A nanobody against an M67 family metallopeptidase

The nanobody covered a mixed surface of helix, strand and loop, where aromatic and aliphatic side chains lay among charged ones. That surface belonged to an M67 family metallopeptidase from a Chloroflexota bacterium, possibly one domain of a larger protein. Nothing was measured at the bench: every structure and outcome here was computed.

Target: MSAPRGLLLAREHVRQMIDHVARAYPLEACGLVAGQDGRSTRVYPIPNVAARPDRYRMDPQAQWQAFRDLEAQGWDLVAIYHSHPGGKPYPSPRDLAEATYPVVYLIWAPVGNTWVVRGYMLHQGRPQPVPVRWQ

Starting nanobody: QVQLVESGGGLVQPGGSLRLSCAASGFTFSLAFMNWYRQVPGQGLEWVTSISLRGSKNYADSVKGRFTVSRDNPKSTVSLQMNSLKPEDTGVYYCMAPDILDSDIKHWGQGTQVTVSS

The two are predicted to dock like this:
Amino acid sequence: MSAPRGLLLAREHVRQMIDHVARAYPLEACGLVAGQDGRSTRVYPIPNVAARPDRYRMDPQAQWQAFRDLEAQGWDLVAIYHSHPGGKPYPSPRDLAEATYPVVYLIWAPVGNTWVVRGYMLHQGRPQPVPVRWQ
Amino acid sequence: QVQLVESGGGLVQPGGSLRLSCAASGFTFSLAFMNWYRQVPGQGLEWVTSISLRGSKNYADSVKGRFTVSRDNPKSTVSLQMNSLKPEDTGVYYCMAPDILDSDIKHWGQGTQVTVSS
Repeated sequence: MSAPRGLLLAREHVRQMIDHVARAYPLEACGLVAGQDGRSTRVYPIPNVAARPDRYRMDPQAQWQAFRDLEAQGWDLVAIYHSHPGGKPYPSPRDLAEATYPVVYLIWAPVGNTWVVRGYMLHQGRPQPVPVRWQ
Repeated sequence: QVQLVESGGGLVQPGGSLRLSCAASGFTFSLAFMNWYRQVPGQGLEWVTSISLRGSKNYADSVKGRFTVSRDNPKSTVSLQMNSLKPEDTGVYYCMAPDILDSDIKHWGQGTQVTVSS
């Protein structure tokens, strides 16, 4: 059994996600990350139409536009991110039950005055940690 | 309306091969991840393999090296080539696609039976 490969994020993309999740606080934020060759290429912040601190639902039109853009650029989807403003950087039972993409789920949570992130593969019904690195 | 229709299942001896097909309609196929799941007797639903919109493939450890997923975007089909089949591969195989507009929605086919026995 091979170990899961890590996800390499550009530092700019990390900053974009942090800015988004911090501005949405105390509501959940969500979005998509495109990539190529194991590296992130673009972050797509997506409006959370649930407008709640304990769940998210991506705006369908924005989600569709993101998929069109990454396809047109020759990129693939490599991560889906969301935040747990009042929780931990660990998947909820809802995250596990509803995950369908074989991509890294990046879960952001506040710790003190900062945000931390952890990555997981979720599509097999249990969290499998994935190393997340920046460059 | 989204439709996924599996075909190609059947009875095969251990060590044999089958090729499953999933015909898709009602959505922009080229933008979707496509997945195969199976329901094995006495067990729950098990993820088997996925193929991304750019053709990146992932496999469950139990099938890696024996199964190959592929997609044909012009024909809106995804296929699963299953080689070196074992009795443990017996089950109903389902094609699944997350909805392009709402990834919380999953579209399932009705399944095709694969039986591996002497």

Numbering runs sequentially along each chain and follows no antibody scheme. Every swap was made in the binder, on the best design so far, called the template.

1. S103L replaced a CDR3 serine that lay against the target's Y101. Carrying it, the binder was predicted to be stronger than the starting design, and it became the template. The leucine kept Y101 and also reached the target's M58 and Q63, while binder L53 picked up the target's D76. A nonpolar side chain probably suited this largely hydrophobic pocket better than a hydroxyl did.

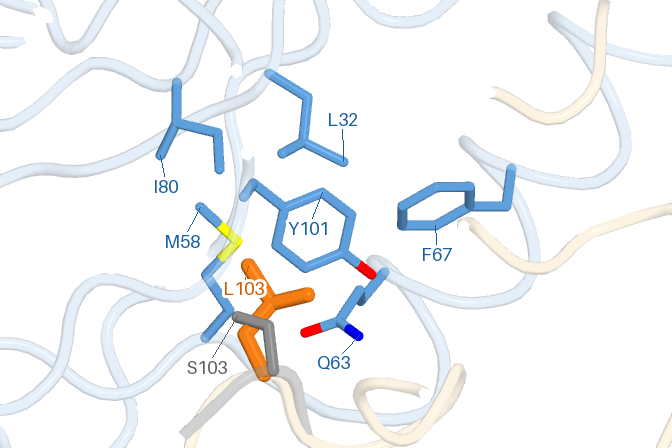
S103L, with the old side chain in gray, the new one in orange and target residues, including M58, Q63 and Y101, in blue. Each close-up shows one of several predicted models, with close polar atoms joined by dashes; the discussion ignores those that don't recur across predictions.

2. F33L+L103Q changed a CDR1 phenylalanine resting on the target's L77, Y101, P102 and V103, along with the leucine just installed. The pair yielded a far looser predicted binder, which could not be placed reliably on the target. Shrinking the ring or putting an amide in the pocket could each have weakened hydrophobic packing, but their effects could not be separated.

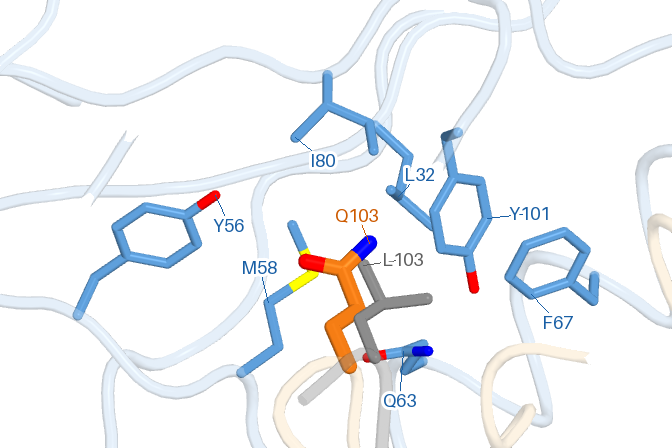
L103Q beside the target's M58, Q63, F67 and Y101.

3. M96S shortened a CDR3 methionine that touched the target's T100. This variant was thought to be about as able to bind as the template, and was not kept. The serine found no lasting partner, and binder L101 slipped off the target's P60. Apparently the methionine's contact had contributed little.

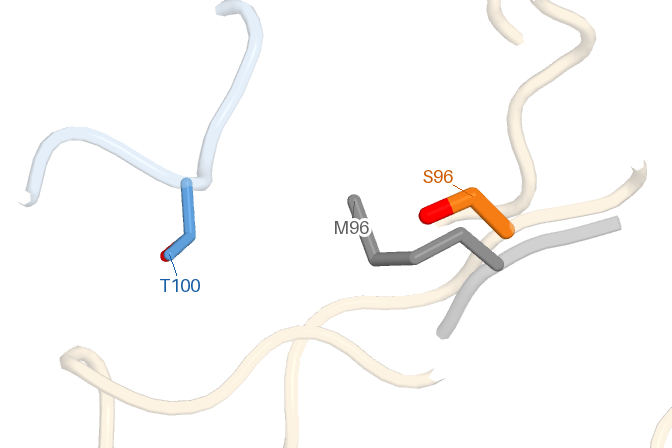
M96S near the target's T100.

4. S56W+P98A altered a CDR2 serine that grazed the target's D76 and a CDR3 proline that sat against the target's Y101. Together they sharply impaired predicted binding, leaving no dependable model of the complex. The indole may have been too bulky, or CDR3 may have needed the proline to hold its shape.

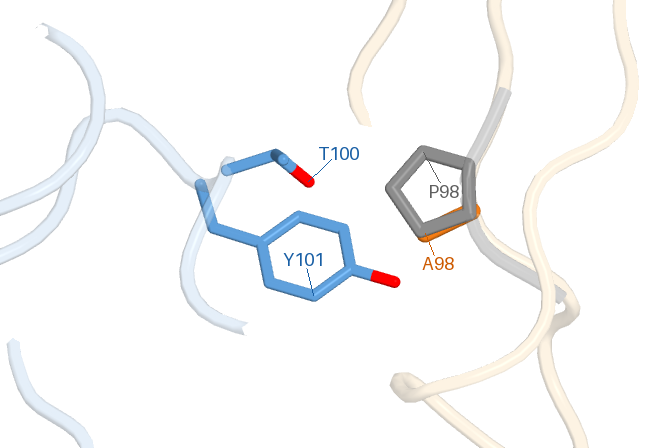
P98A with the target's T100 and Y101.

5. D104G removed a CDR3 aspartate that lay close to another acid, the target's E98. With this swap the binder was probably stronger, and it became the new template. The glycine only brushed E98, so the gain most likely came from relieving charge repulsion, perhaps helped by a more flexible backbone.

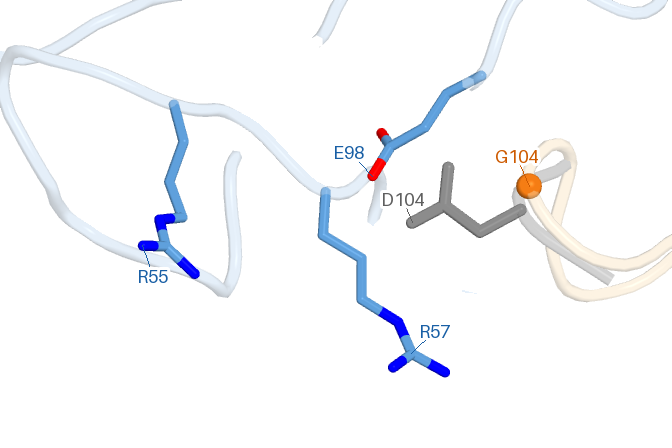
D104G among the target's R55, R57 and E98.

6. L31Y+S52R replaced a CDR1 leucine lying on the target's helical R68 and E71, and a CDR2 serine hydrogen-bonded to the target's D76. The computed result was a much looser binder, with no trustworthy docked position. Arginine might seem a natural partner for an aspartate, but it is far longer than serine. Either it or the tyrosine could have crowded the interface.

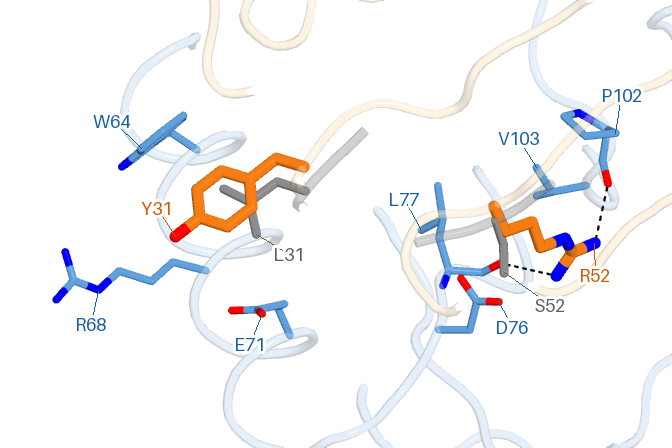
L31Y+S52R with the target's R68, E71 and D76.

7. L31N changed that leucine alone, again over the target's R68 and E71. The variant was predicted to be far less able to bind, and its placement on the target was uncertain. Although both neighbors are charged, the leucine had probably been using the hydrocarbon stems of their side chains, which a polar amide of similar size would cover poorly.

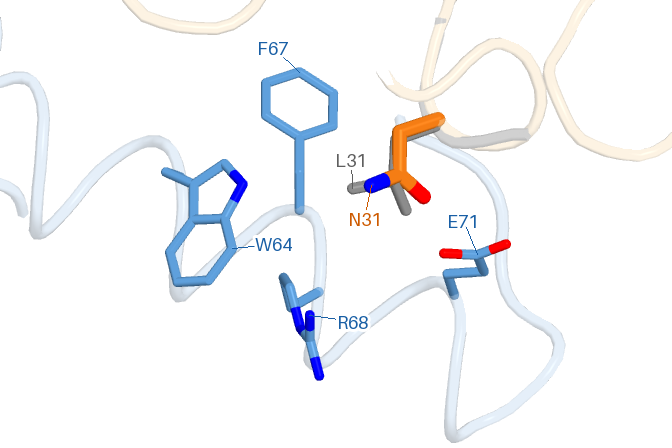
L31N beside the target's W64, F67, R68 and E71.

8. I100F swapped a CDR3 isoleucine that leaned on the target's W64 and made a backbone hydrogen bond to the target's Q63. It probably made little difference to binding, and the template stood. Phenylalanine preserved both interactions. Binder D102 settled against the target's R57, while binder L101 lost the target's W64 and binder L103 lost the target's F67. The ring seemed to redistribute packing without improving it.

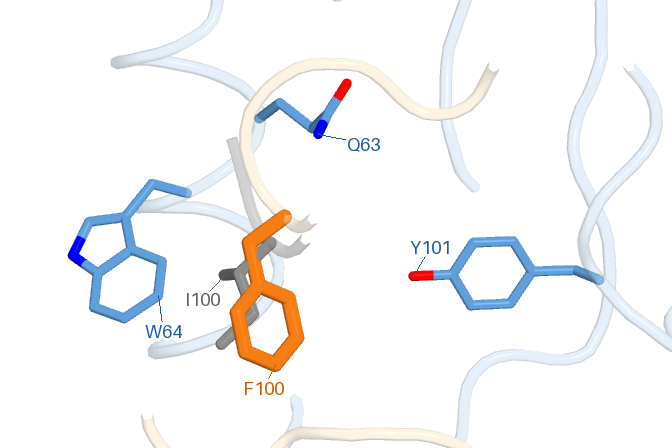
I100F with the target's Q63, W64 and Y101.

9. L53W enlarged a CDR2 leucine nestled against the target's L70, E71 and D76. Carrying it, the binder was expected to be much weaker than the template. The tryptophan lay on the target's F67 and L70 but gave up E71 and D76. I suspect that a broad, rigid ring could not sit where the branched leucine had, hydrophobic though both are.

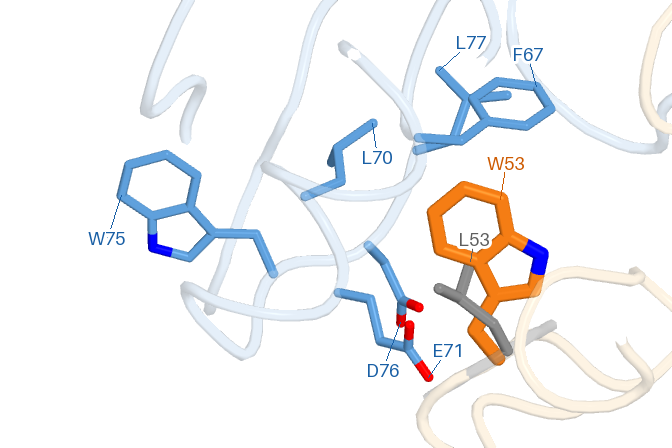
L53W among the target's F67, L70, E71 and D76.

10. S52N+L103F changed the serine bonded to the target's D76 and the pocket leucine, which by then touched the target's M58, Q63, F67 and Y101 and made a backbone hydrogen bond to its T100. The combination yielded a far looser predicted binder. Yet asparagine kept the D76 bond, and phenylalanine kept all the leucine's partners while adding the target's L32 and I80. The contacts did not explain the loss.

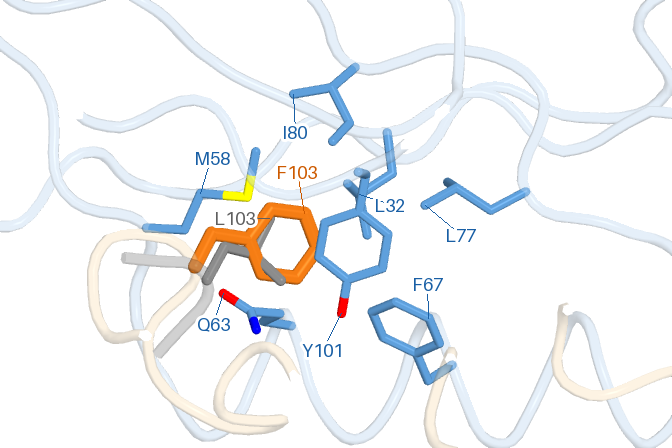
L103F with the target's L32, M58, F67, I80 and Y101.

11. L53F+L103A replaced the leucine on the target's L70, E71 and D76, and the leucine in the pocket by the target's M58 and F67. This variant was thought to be much less able to bind. Like tryptophan, the phenylalanine lay on F67 and L70 and lost E71, though it made a backbone hydrogen bond to D76. The alanine retained only the target's Y101 and the backbone bond to T100, and binder L101 left the target's P60. A poorly fitting ring at 53 was plausible, but this pair alone could not settle the cause.

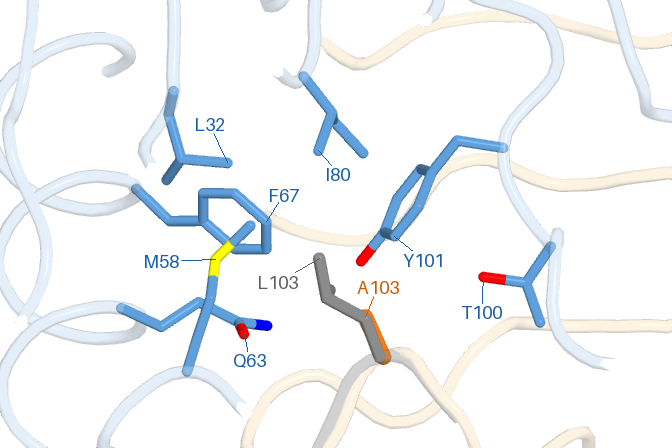
L103A beside the target's M58, F67, T100 and Y101.

12. P98K replaced the CDR3 proline resting on the target's T100 and Y101. Predicted binding fell steeply, and no convincing complex emerged. The proline probably both braced the loop and offered a compact surface to the tyrosine, jobs that a flexible, charged lysine would do badly.

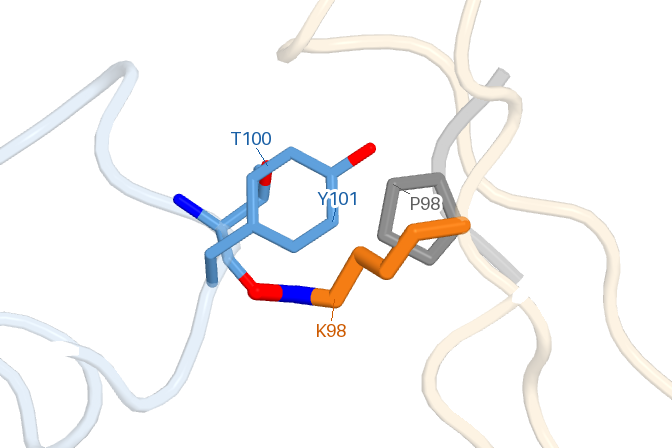
P98K next to the target's T100 and Y101.

13. L31Y+S52V again changed the leucine on the target's R68 and E71 and the serine bonded to its D76. With these swaps the binder was probably far weaker, and it could not be positioned with any certainty. Valine is small but has no hydroxyl to offer D76. The tyrosine, shared with variant 6, was also suspect, though it was never tested alone.

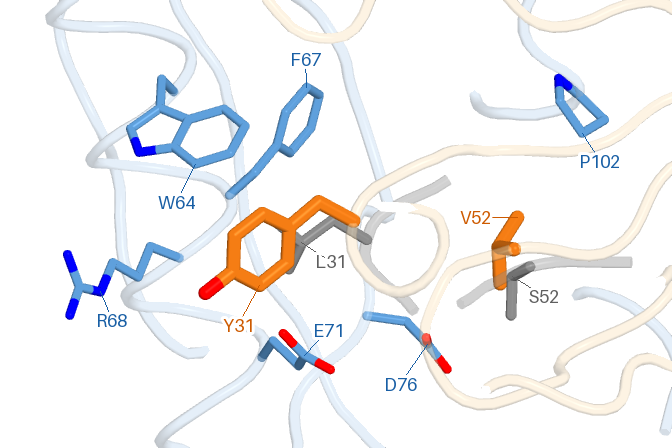
L31Y+S52V with the target's R68, E71, D76 and P102.

14. S50Y+I105K changed a CDR2 serine touching the target's P102 and a CDR3 isoleucine with no consistent target partner. The pair yielded a tighter predicted binder and was carried forward as the template. The tyrosine lay against P102, and the lysine just skimmed the target's T100. Binder L31 gained the target's F67, and binder R54 formed a hydrogen bond to the backbone of the target's G74. Aromatic rings often pack well on proline, which could explain the gain, but neither swap was isolated.

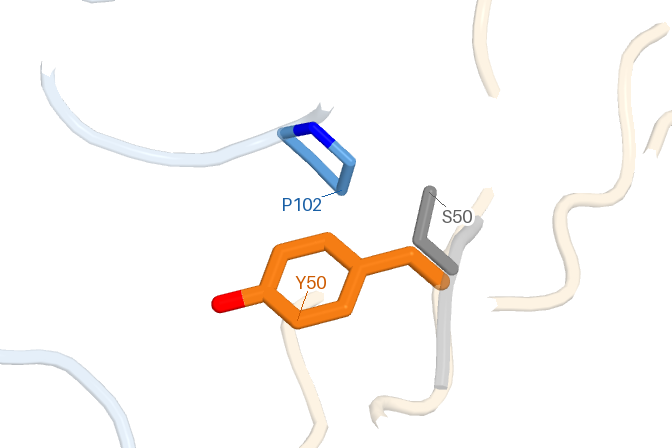
S50Y beside the target's P102.

15. L103A, now on its own, trimmed the leucine that touched the target's M58, Q63, F67, I80 and Y101. The variant was predicted to be about as able to bind as the template, which stayed in place. Alanine kept Y101 and the backbone bond to the target's T100, and added a backbone bond to Q63. Filling the pocket was apparently unnecessary here. That pointed to L53F as the trouble in variant 11, although the template had since changed.

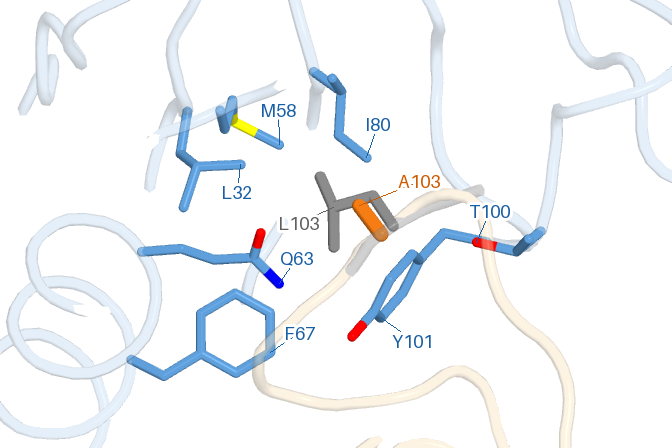
L103A with the target's Q63, F67, I80, T100 and Y101.

16. S52N+L103A combined that trimming of the pocket leucine with a change to the serine bonded to the target's D76. This probably impaired binding, and the template was retained. The alanine behaved as before, but the asparagine barely reached D76. Binder L53 also lost D76, and binder R54 lost its bond to the target's G74. Since L103A alone had been neutral, S52N was the likely cause, perhaps by nudging CDR2 out of position.

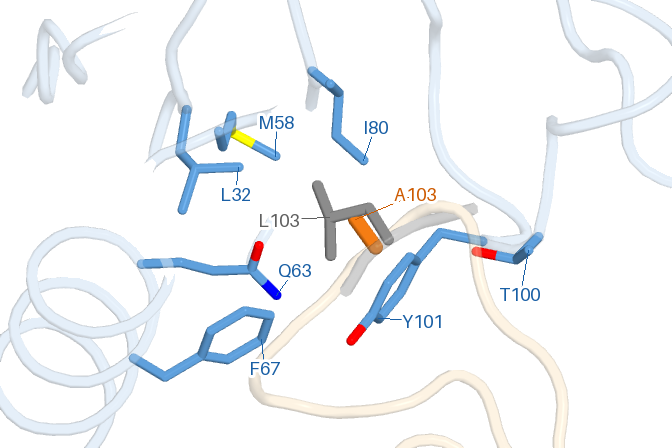
L103A among the target's M58, Q63, T100 and Y101.

The best design was variant 14, carrying S50Y+S103L+D104G+I105K. It was predicted to bind far better than the starting nanobody, with a confidently modelled interface.

Final nanobody: QVQLVESGGGLVQPGGSLRLSCAASGFTFSLAFMNWYRQVPGQGLEWVTYISLRGSKNYADSVKGRFTVSRDNPKSTVSLQMNSLKPEDTGVYYCMAPDILDLGKKHWGQGTQVTVSS

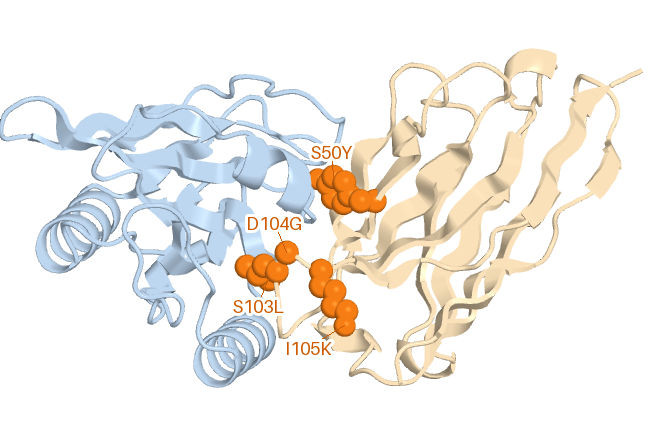
The whole final complex, with the target in pale blue, the binder in pale orange and the side chains that differ from the start as orange spheres.

For this target, the predictions favored leucine at binder position 31, against the helix bearing W64, F67, R68 and E71, and at 53, between the target's L70, E71 and D76. They favored serine at 52 for the hydrogen bond to D76 and proline at 98 against the target's T100 and Y101. Binder F33 covered the target's hydrophobic patch around P102, and binder D102 formed a salt bridge with the target's R57, though neither was tested alone.

Position 103 did best with a nonpolar, aliphatic side chain, and alanine served about as well as leucine in the final template. Position 100 accepted isoleucine or phenylalanine against the target's W64. Glycine was preferred at 104, and tyrosine at 50 together with lysine at 105. The predictions argued against an acid near the target's E98, an amide at 31, aromatic bulk at 53, and giving up the binder's S52 or P98.